The target is a putative arsenate reductase from Neisseria gonorrhoeae: MSEIKIFHNPRCSKSRAAVSLLEERGIAAEAVKYLDTPPDLSELKDIFNKLGLESARGMMRVKDDLYKELGLDNPDLDNDALLRAIADHPALLERPIVLGKR

The starting antibody Fv, with heavy chain (HC) and light chain (LC) each numbered sequentially: VH: EVQLVQSGAEVKKPGASVKVSCKASGYTFTGYVMHWVRQAPGQGLEWIGYIQLYEDITTYARKFQGRVTMTADTSTSTVYMELSSLRSEDTAVYYCARRLSPVASGLAYWGQGTLVTVSS VL: DVQVTQSPSSLSASVGDRVTITCRSSQSLLLSSNRNYLSWYLHKPGKAPQLLIYEASNRASGVPDRFSGSGSGTDFTLTISSLQPEDFATYYCQQDYSTPYTFGQGTKVEIK

Backbone model:
């Protein structure tokens, strides 16, 4: 009865902590190991819509050197451009991402 | 100036492996994925897969899964594509290619191509 | 997998003719901000492919303005407004919305 997906990096302590917290509270969640099977553009569109974000930056690691090196702070970039960058560079994806009712 | 320079032509027997190199210059190597595309004689273009260079993540077309391996050496800015268990159908020109920008679609930069000939 | 199908498979034309090539996708290539993930390439034997159009309608740098792309969703068109001698080649569309990033089967444009 869980509709929750968590986009998870098992090598990241924050991501492992989020999965553990859900298990502690008896919440069933599907863990997606995005570095093993990174989401393509179509999947990222679904994630973006489900998160209800106004900007794709809300699902990005905007403080990372990679974000700056790719020039992604340019305010003229639209969400589709940002999603393309994430599809090509899964390291940009903010972790963990929890999808579901809340 | 962006340049992608590939290794020279190869002649292989069926069942062997081939490893094609693609040396990149003129841009930040890890900032772009590297795609591989081939064209067999008399056939159209066929996408093989790509390697994301920041964390070495690969995605392959299902047709090549299990036979293709893409790797990179960041110290030499070189990407490799290895195709194993070669068949005569694998005779093709193999290209590496890079997107126009990190945020735009389209493969704007191409290597010169590497002819791989598989003959018995 | 997303399939893209070109029409026609080949055509004969004269210098100066208007040429139209279509590409149809098995699913929509439109993302939420009006970007369509469809590109067009020109390919000549012995040469690497050349990007002509990206994101359905944007001309790549150095591509003459006789080349234009249009369409959205599933139906796309490459137009060459006045064919030149160097334009006799094979043209390919490619989607890069969903992996695997499939090419169309190609359209060979031959001199009449």
């Amino acid at each position: 009865m869980s509709e929750i997906k968590i986009f998870h990096n098992p090598r990241c302590s924050k991501s492992r902590a989020a999965v553990s917290l859900l298990e502690e509270r008896g919440i069933a969640a599907e863990a997606v190991k995005y570095l093993d099977t990174p989401p393509d553009l179509s999947e990222l569109k679904d994630i973006f819509n489900k998160l209800g974000l106004e900007s794709a930056r809300g699902m990005m690691r905007v403080k990372d050197d990679l974000y700056k090196e790719l020039g992604l702070d340019n305010p003229d970039l639209d969400n589709d451009a940002l999603l393309r960058a994430i599809a090509d560079h899964p390291a940009l994806l903010e972790r963990p991402i929890v999808l579901g009712k809340r | 100036e962006v340049q992608l320079v590939q290794s020279g032509a190869e002649v292989k027997k069926p069942g062997a492996s081939v490893k094609v190199s693609c040396k990149a210059s003129g841009y930040t190597f890890t900032g772009y994925v590297m795609h591989w595309v081939r064209q067999a004689p008399g056939q159209g273009l066929e996408w093989i897969g790509y390697i994301q260079l920041y964390e070495d993540i690969t995605t392959y077309a299902r047709k090549f899964q299990g036979r293709v391996t893409m790797t990179a050496d960041t110290s030499t800015s070189t990407v490799y594509m290895e195709l194993s268990s070669l068949r005569s159908e694998d005779t093709a020109v193999y290209y590496c290619a890079r997107r126009l920008s990190p945020v735009a679609s389209g493969l704007a930069y191409w290597g010169q191509g590497t002819l791989v000939t598989v003959s018995s | 997998d997303v399939q893209v199908t070109q029409s026609p498979s080949s055509l004969s034309a004269s210098v100066g003719d208007r040429v139209t090539i279509t590409c149809r996708s098995s699913q929509s290539l439109l993302l939420s901000s009006n970007r369509n993930y469809l590109s067009w390439y020109l390919h000549k034997p012995g040469k690497a492919p050349q990007l002509l159009i990206y994101e359905a309608s944007n001309r790549a740098s150095g591509v003459p303005d006789r080349f234009s792309g249009s369409g959205s969703g599933t139906d796309f068109t490459l137009t060459i407004s006045s064919l030149q001698p160097e334009d006799f080649a094979t043209y390919y569309c490619q989607q890069d919305y969903s992996t695997p990033y499939t090419f169309g089967q190609g359209t060979k444009v031959e001199i009449k």

All structures and effects on binding here are computed estimates, untested by experiment.

How would you describe the impact of LC L31Y on predicted binding? Negative, most likely. In the first light-chain loop, LC Leu31 rests against target Leu41, Lys45 and Asp80, whereas tyrosine reaches only Lys45. HC Ser105 also loses its hydrogen bond to target Arg84. The rigid ring may be too bulky for the space leucine fills. The starting design remains the parent, the design on which the next trial builds.

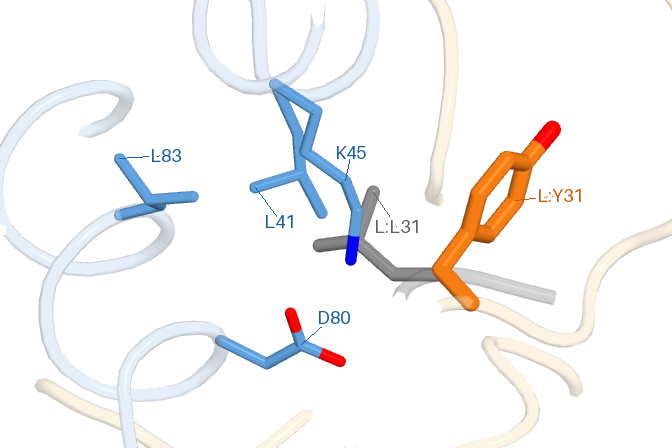
LC L31Y, with the old side chain in gray, the new one in orange, and target Leu41, Lys45, Asp80 and Leu83 in blue. Each close-up shows one of several predicted models, with close polar atoms joined by dashes; only those that persist from model to model count as bonds in the text.

Would HC P102I together with LC T99Y disrupt binding to the target? No, the pair is predicted to enhance it. Each swap sits in its chain's third loop. HC Ile102 touches target Leu70, as proline did. LC Tyr99 keeps the backbone hydrogen bond to target Asp40 and now also lies against that residue, while LC Tyr97 gains contact with target Leu41. Fuller packing plausibly helps, though neither swap can be credited alone. Both carry forward.

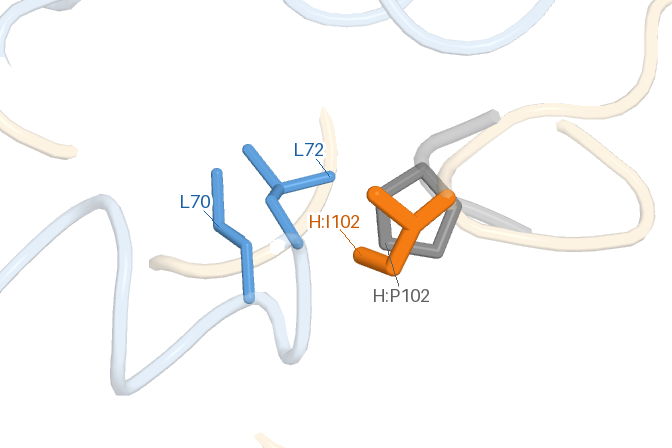
HC P102I beside target Leu70 and Leu72.

Does HC R99N reduce the binder's affinity for the target? No, predicted affinity stays about the same. HC Arg99, in the third loop, forms a salt bridge with target Asp88 but also sits near the positive target Arg84. Asparagine only grazes Asp88. Removing an attraction and a repulsion together may roughly cancel out. The parent keeps its arginine.

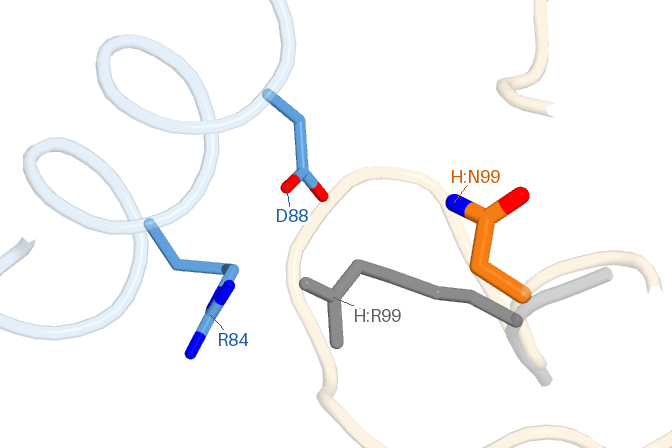
HC R99N with target Arg84 and Asp88.

Is it correct to say that the variant with LC S33N, R35L and Y37K outperforms the parent? No, it is predicted to bind far worse. In the parent, LC Ser33 and Tyr37 hydrogen-bond to target Asp80, and LC Arg35 pairs with target Asp78. The variant cannot be placed reliably on the target, so its contacts are unknown. Losing the salt bridge or putting lysine near target Arg84 might contribute. None of the swaps is kept.

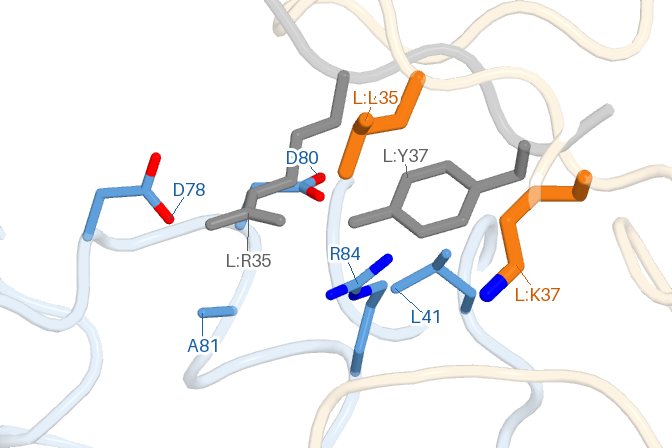
LC Y37K and R35L near target Leu41, Asp78, Asp80 and Arg84.

What impact would you expect LC Y97W to have on binding? A negative one, the prediction says. LC Tyr97 lies against target Leu41 and Ser42, with a backbone hydrogen bond to Leu41. Tryptophan keeps these, adds a backbone bond to Ser42 and reaches target Lys45. However, LC Leu31 loses target Leu41, and HC Gln52 trades target His89 for Asp88 and Pro90. The larger ring may gain its contacts at the expense of the wider fit, and the parent stays.

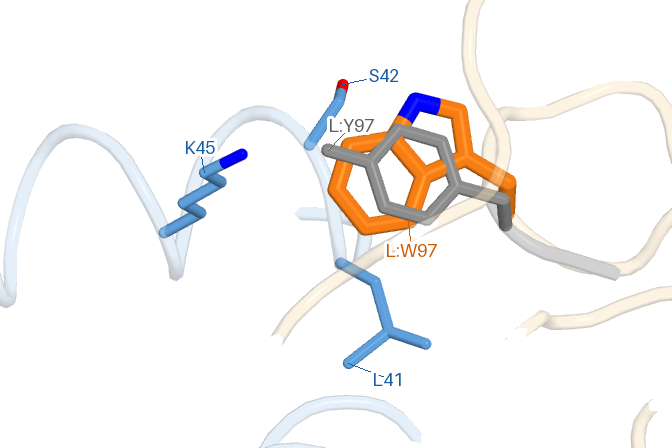
LC Y97W against target Leu41, Ser42 and Lys45.

Would combining HC G31Y, HC Q52R and LC Y37E disrupt binding? No, modeled binding improves slightly. HC Tyr31, in the first loop, keeps glycine's backbone bond to target His89 and adds packing against Glu69 and Leu70. In the second loop, HC Arg52 gives up glutamine's hold on target His89, lies along Pro38, Asp88 and Pro90, and bonds to the Ala87 backbone. LC Glu37 exchanges a hydrogen bond to the target Asp80 backbone for a salt bridge with Arg84. Broader packing and matched charges could both help, and all three swaps enter the parent.

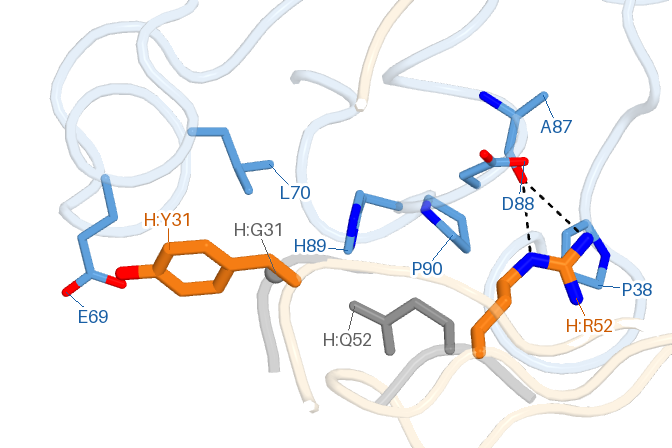
HC Q52R and G31Y among target Pro38, Glu69, Leu70, Ala87, Asp88, His89 and Pro90.

Do HC Y50R, E55Q and I102L together reduce affinity? Yes, predicted affinity falls sharply. The parent's HC Tyr50 hydrogen-bonds to target Asp88, HC Glu55 bonds to target His89, and HC Ile102 touches target Leu70. Arginine might seem a natural partner for Asp88, but no dependable bound arrangement emerges, so contacts cannot show which swap is responsible. All are dropped.

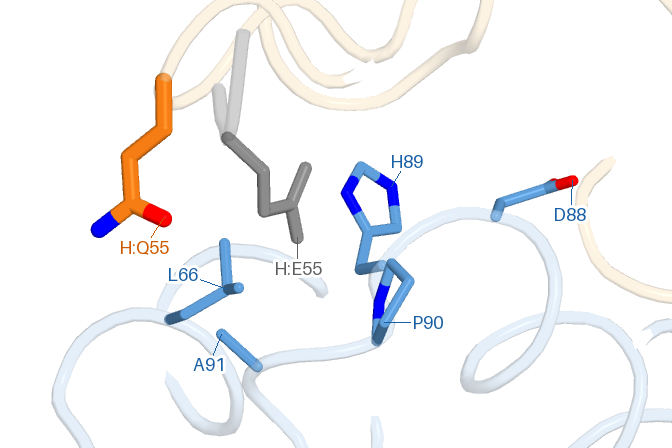
HC E55Q near target Leu66, Asp88, His89, Pro90 and Ala91.

Is it fair to say that HC R52W with LC Y97W outperforms the parent? No, it is predicted to underperform by a wide margin. HC Trp52 keeps arginine's partners, and LC Trp97 again reaches target Lys45, but loses the backbone bond to Leu41. The hydrogen bonds from HC Tyr50 to target Asp88 and from HC Glu55 to target His89 also disappear. Bulky rings may displace their neighbors, and the lost positive charge near Asp88 may matter too. The parent is unchanged.

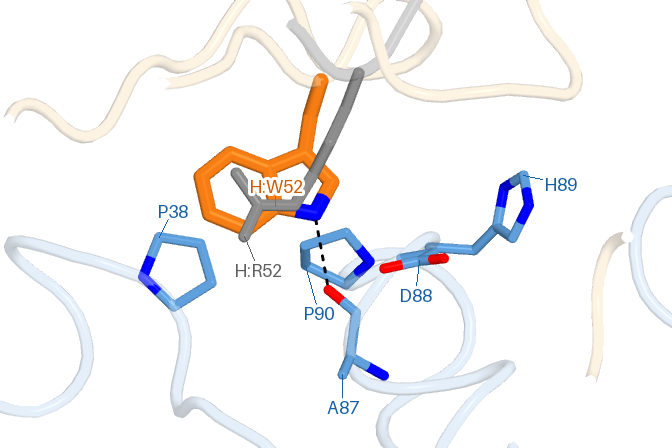
HC R52W with target Pro38, Ala87, Asp88, His89 and Pro90.

How would you describe the impact of LC Y97L on predicted binding? Negligible, most likely. Like tyrosine, leucine nestles against target Leu41 and Ser42 and makes backbone hydrogen bonds with both, although LC Ser98 loses its bond to target Asp40. This position apparently needs no aromatic ring. With nothing gained, tyrosine stays.

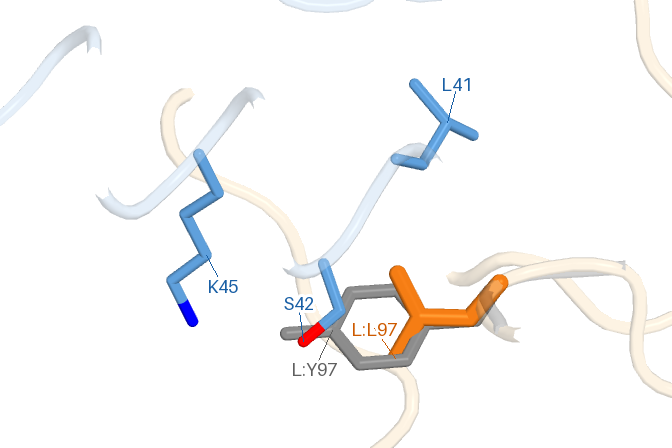
LC Y97L beside target Leu41, Ser42 and Lys45.

Would HC V33T disrupt binding? No, it slightly enhances computed binding and joins the parent. Both side chains touch target Asp88 from the first heavy-chain loop. Threonine has a similar shape, and its hydroxyl may suit a charged neighbor better, though no new hydrogen bond appears. Elsewhere, LC Tyr97 gains target Lys45, while LC Arg35 loses its salt bridge with target Asp78 and approaches Arg84. These mixed changes do not clearly explain the gain.

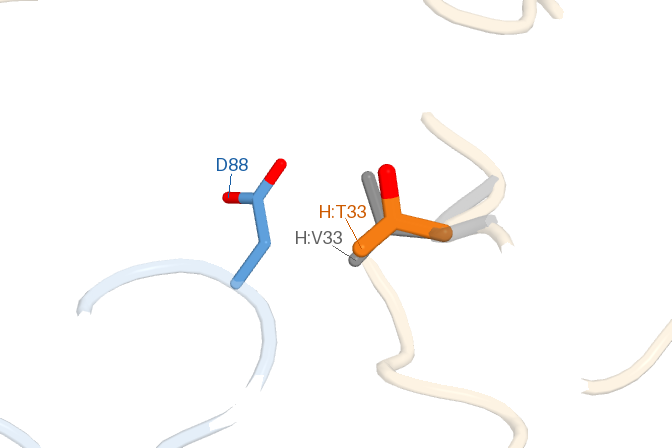
HC V33T next to target Asp88.

Does pairing HC R52Q with LC Y99S reduce affinity? Yes, the predicted drop is large. HC Gln52 still bonds to the target Ala87 backbone, but misses Pro38 and offers Asp88 no positive charge. LC Ser99 keeps the backbone bond to target Asp40 without tyrosine's packing. HC Tyr50 and LC Leu31 lose contacts as well. The longer side chains seem to supply support that those surviving bonds cannot replace, though their shares are unknown. The parent retains both.

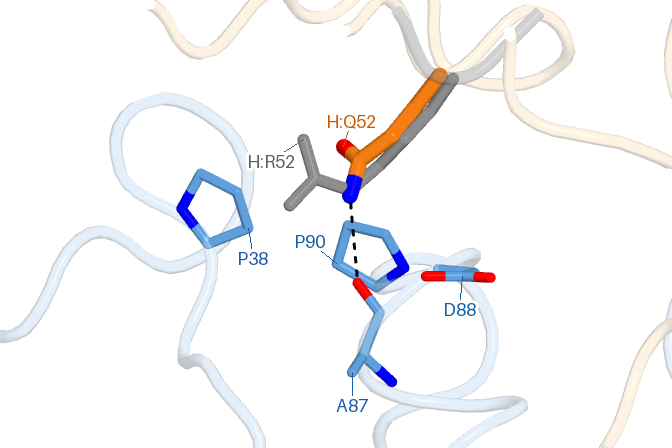
HC R52Q with target Pro38, Ala87, Asp88 and Pro90.

Would you say that the variant with HC Y31S, HC I57V and LC R35K outperforms the parent? It is predicted to underperform. HC Ser31 keeps the backbone bond to target His89 but loses the ring's contacts with Glu69 and Leu70. HC Val57 still touches target Leu35 and Pro38, and LC Lys35 restores the salt bridge with target Asp78. The lost packing, along with a broken bond from HC Glu55 to target His89, may outweigh that bridge. These swaps are set aside.

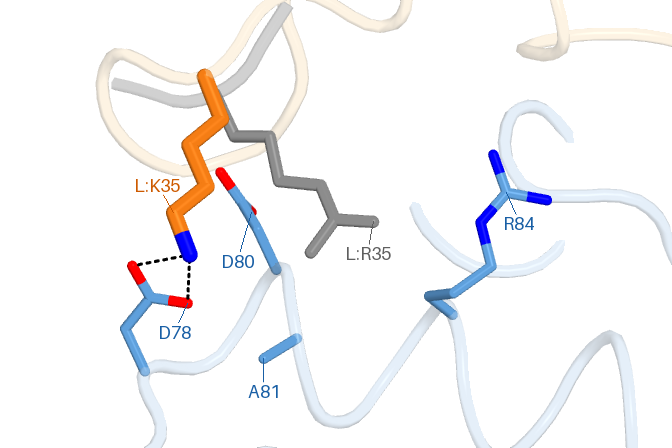
LC R35K near target Asp78, Asp80, Ala81 and Arg84.

What is the likely impact of HC V103L, LC S33D and LC R35K on binding? Negative, according to the prediction. HC Leu103 meets target Leu77 and Ala81 just as valine did, and LC Lys35 again pairs with target Asp78. LC Asp33 gains hydrogen bonds to target Asn79, but loses serine's side-chain bond to Asp80 and puts a negative charge near both aspartates. Repulsion is a plausible cause, although this trial does not isolate it. The parent stands.

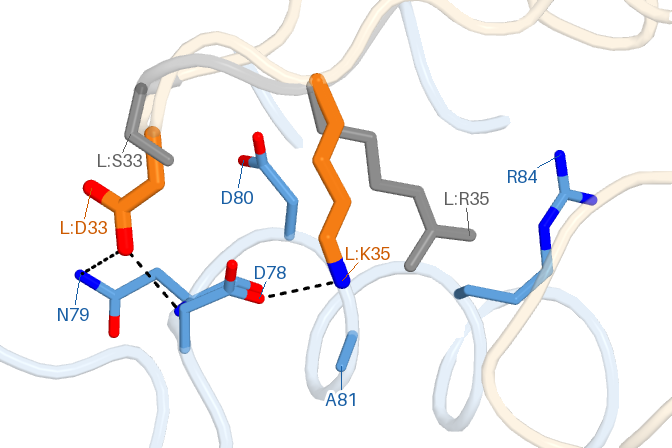
LC S33D and R35K with target Asp78, Asn79, Asp80 and Arg84.

Would LC S33K with LC Y97K disrupt binding? Yes, though the predicted loss is slight. Despite the acidic residues nearby, LC Lys33 finds no stable partner and forfeits serine's bonds to target Asp80. LC Lys97 preserves the backbone bonds to target Leu41 and Ser42 but no longer packs against Leu41 or Lys45. An opposite charge seems to be of little use without suitable geometry. Neither swap is kept.

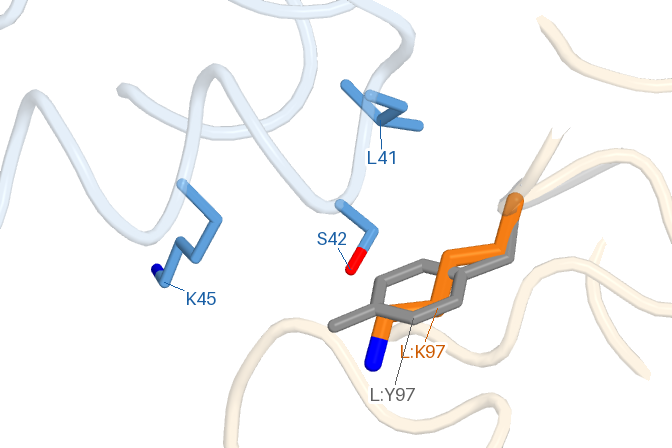
LC Y97K beside target Leu41, Ser42 and Lys45.

The best design overall carries HC G31Y, V33T, Q52R and P102I with LC Y37E and T99Y, and is predicted to bind far better than the starting antibody: VH: EVQLVQSGAEVKKPGASVKVSCKASGYTFTYYTMHWVRQAPGQGLEWIGYIRLYEDITTYARKFQGRVTMTADTSTSTVYMELSSLRSEDTAVYYCARRLSIVASGLAYWGQGTLVTVSS VL: DVQVTQSPSSLSASVGDRVTITCRSSQSLLLSSNRNELSWYLHKPGKAPQLLIYEASNRASGVPDRFSGSGSGTDFTLTISSLQPEDFATYYCQQDYSYPYTFGQGTKVEIK

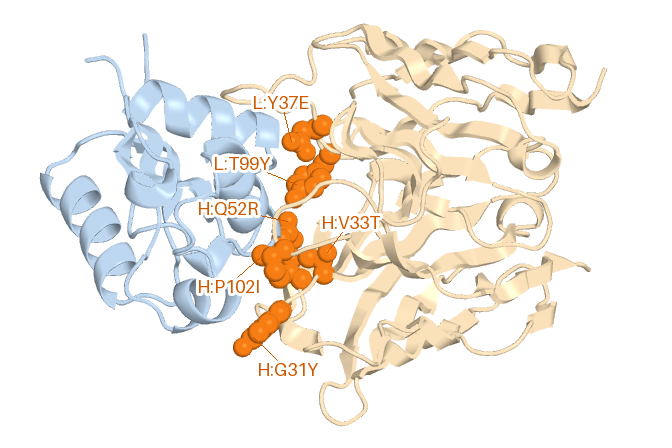
The whole final complex, with the target in pale blue, the binder in pale orange and the side chains that differ from the start as orange spheres.

The predictions favor a binder that matches the charges on one target helix and packs around it. Target Arg84 takes acidic partners at LC 37 and 96, while target Asp88 is surrounded by HC Thr33, Tyr50, Arg52 and Arg99, the last replaceable by asparagine. A ring at HC 31 and a hydrophobic side chain at HC 102 cover target Leu70. Along target Asp40 to Lys45, the favored residues are leucine at LC 31, tyrosine or leucine at LC 97, and tyrosine at LC 99. Target Asp80 appears to prefer a small, neutral hydrogen-bond donor at LC 33. Several of these preferences rest on grouped swaps and remain tentative.

The predictions disfavor larger side chains at LC 31 and 97, even where they add contacts. They also disfavor combinations that put a charge at LC 33 or lysine at LC 37, remove HC Arg52 or Tyr31, or disturb the hydrogen bonds from HC Tyr50 and Glu55 to target Asp88 and His89.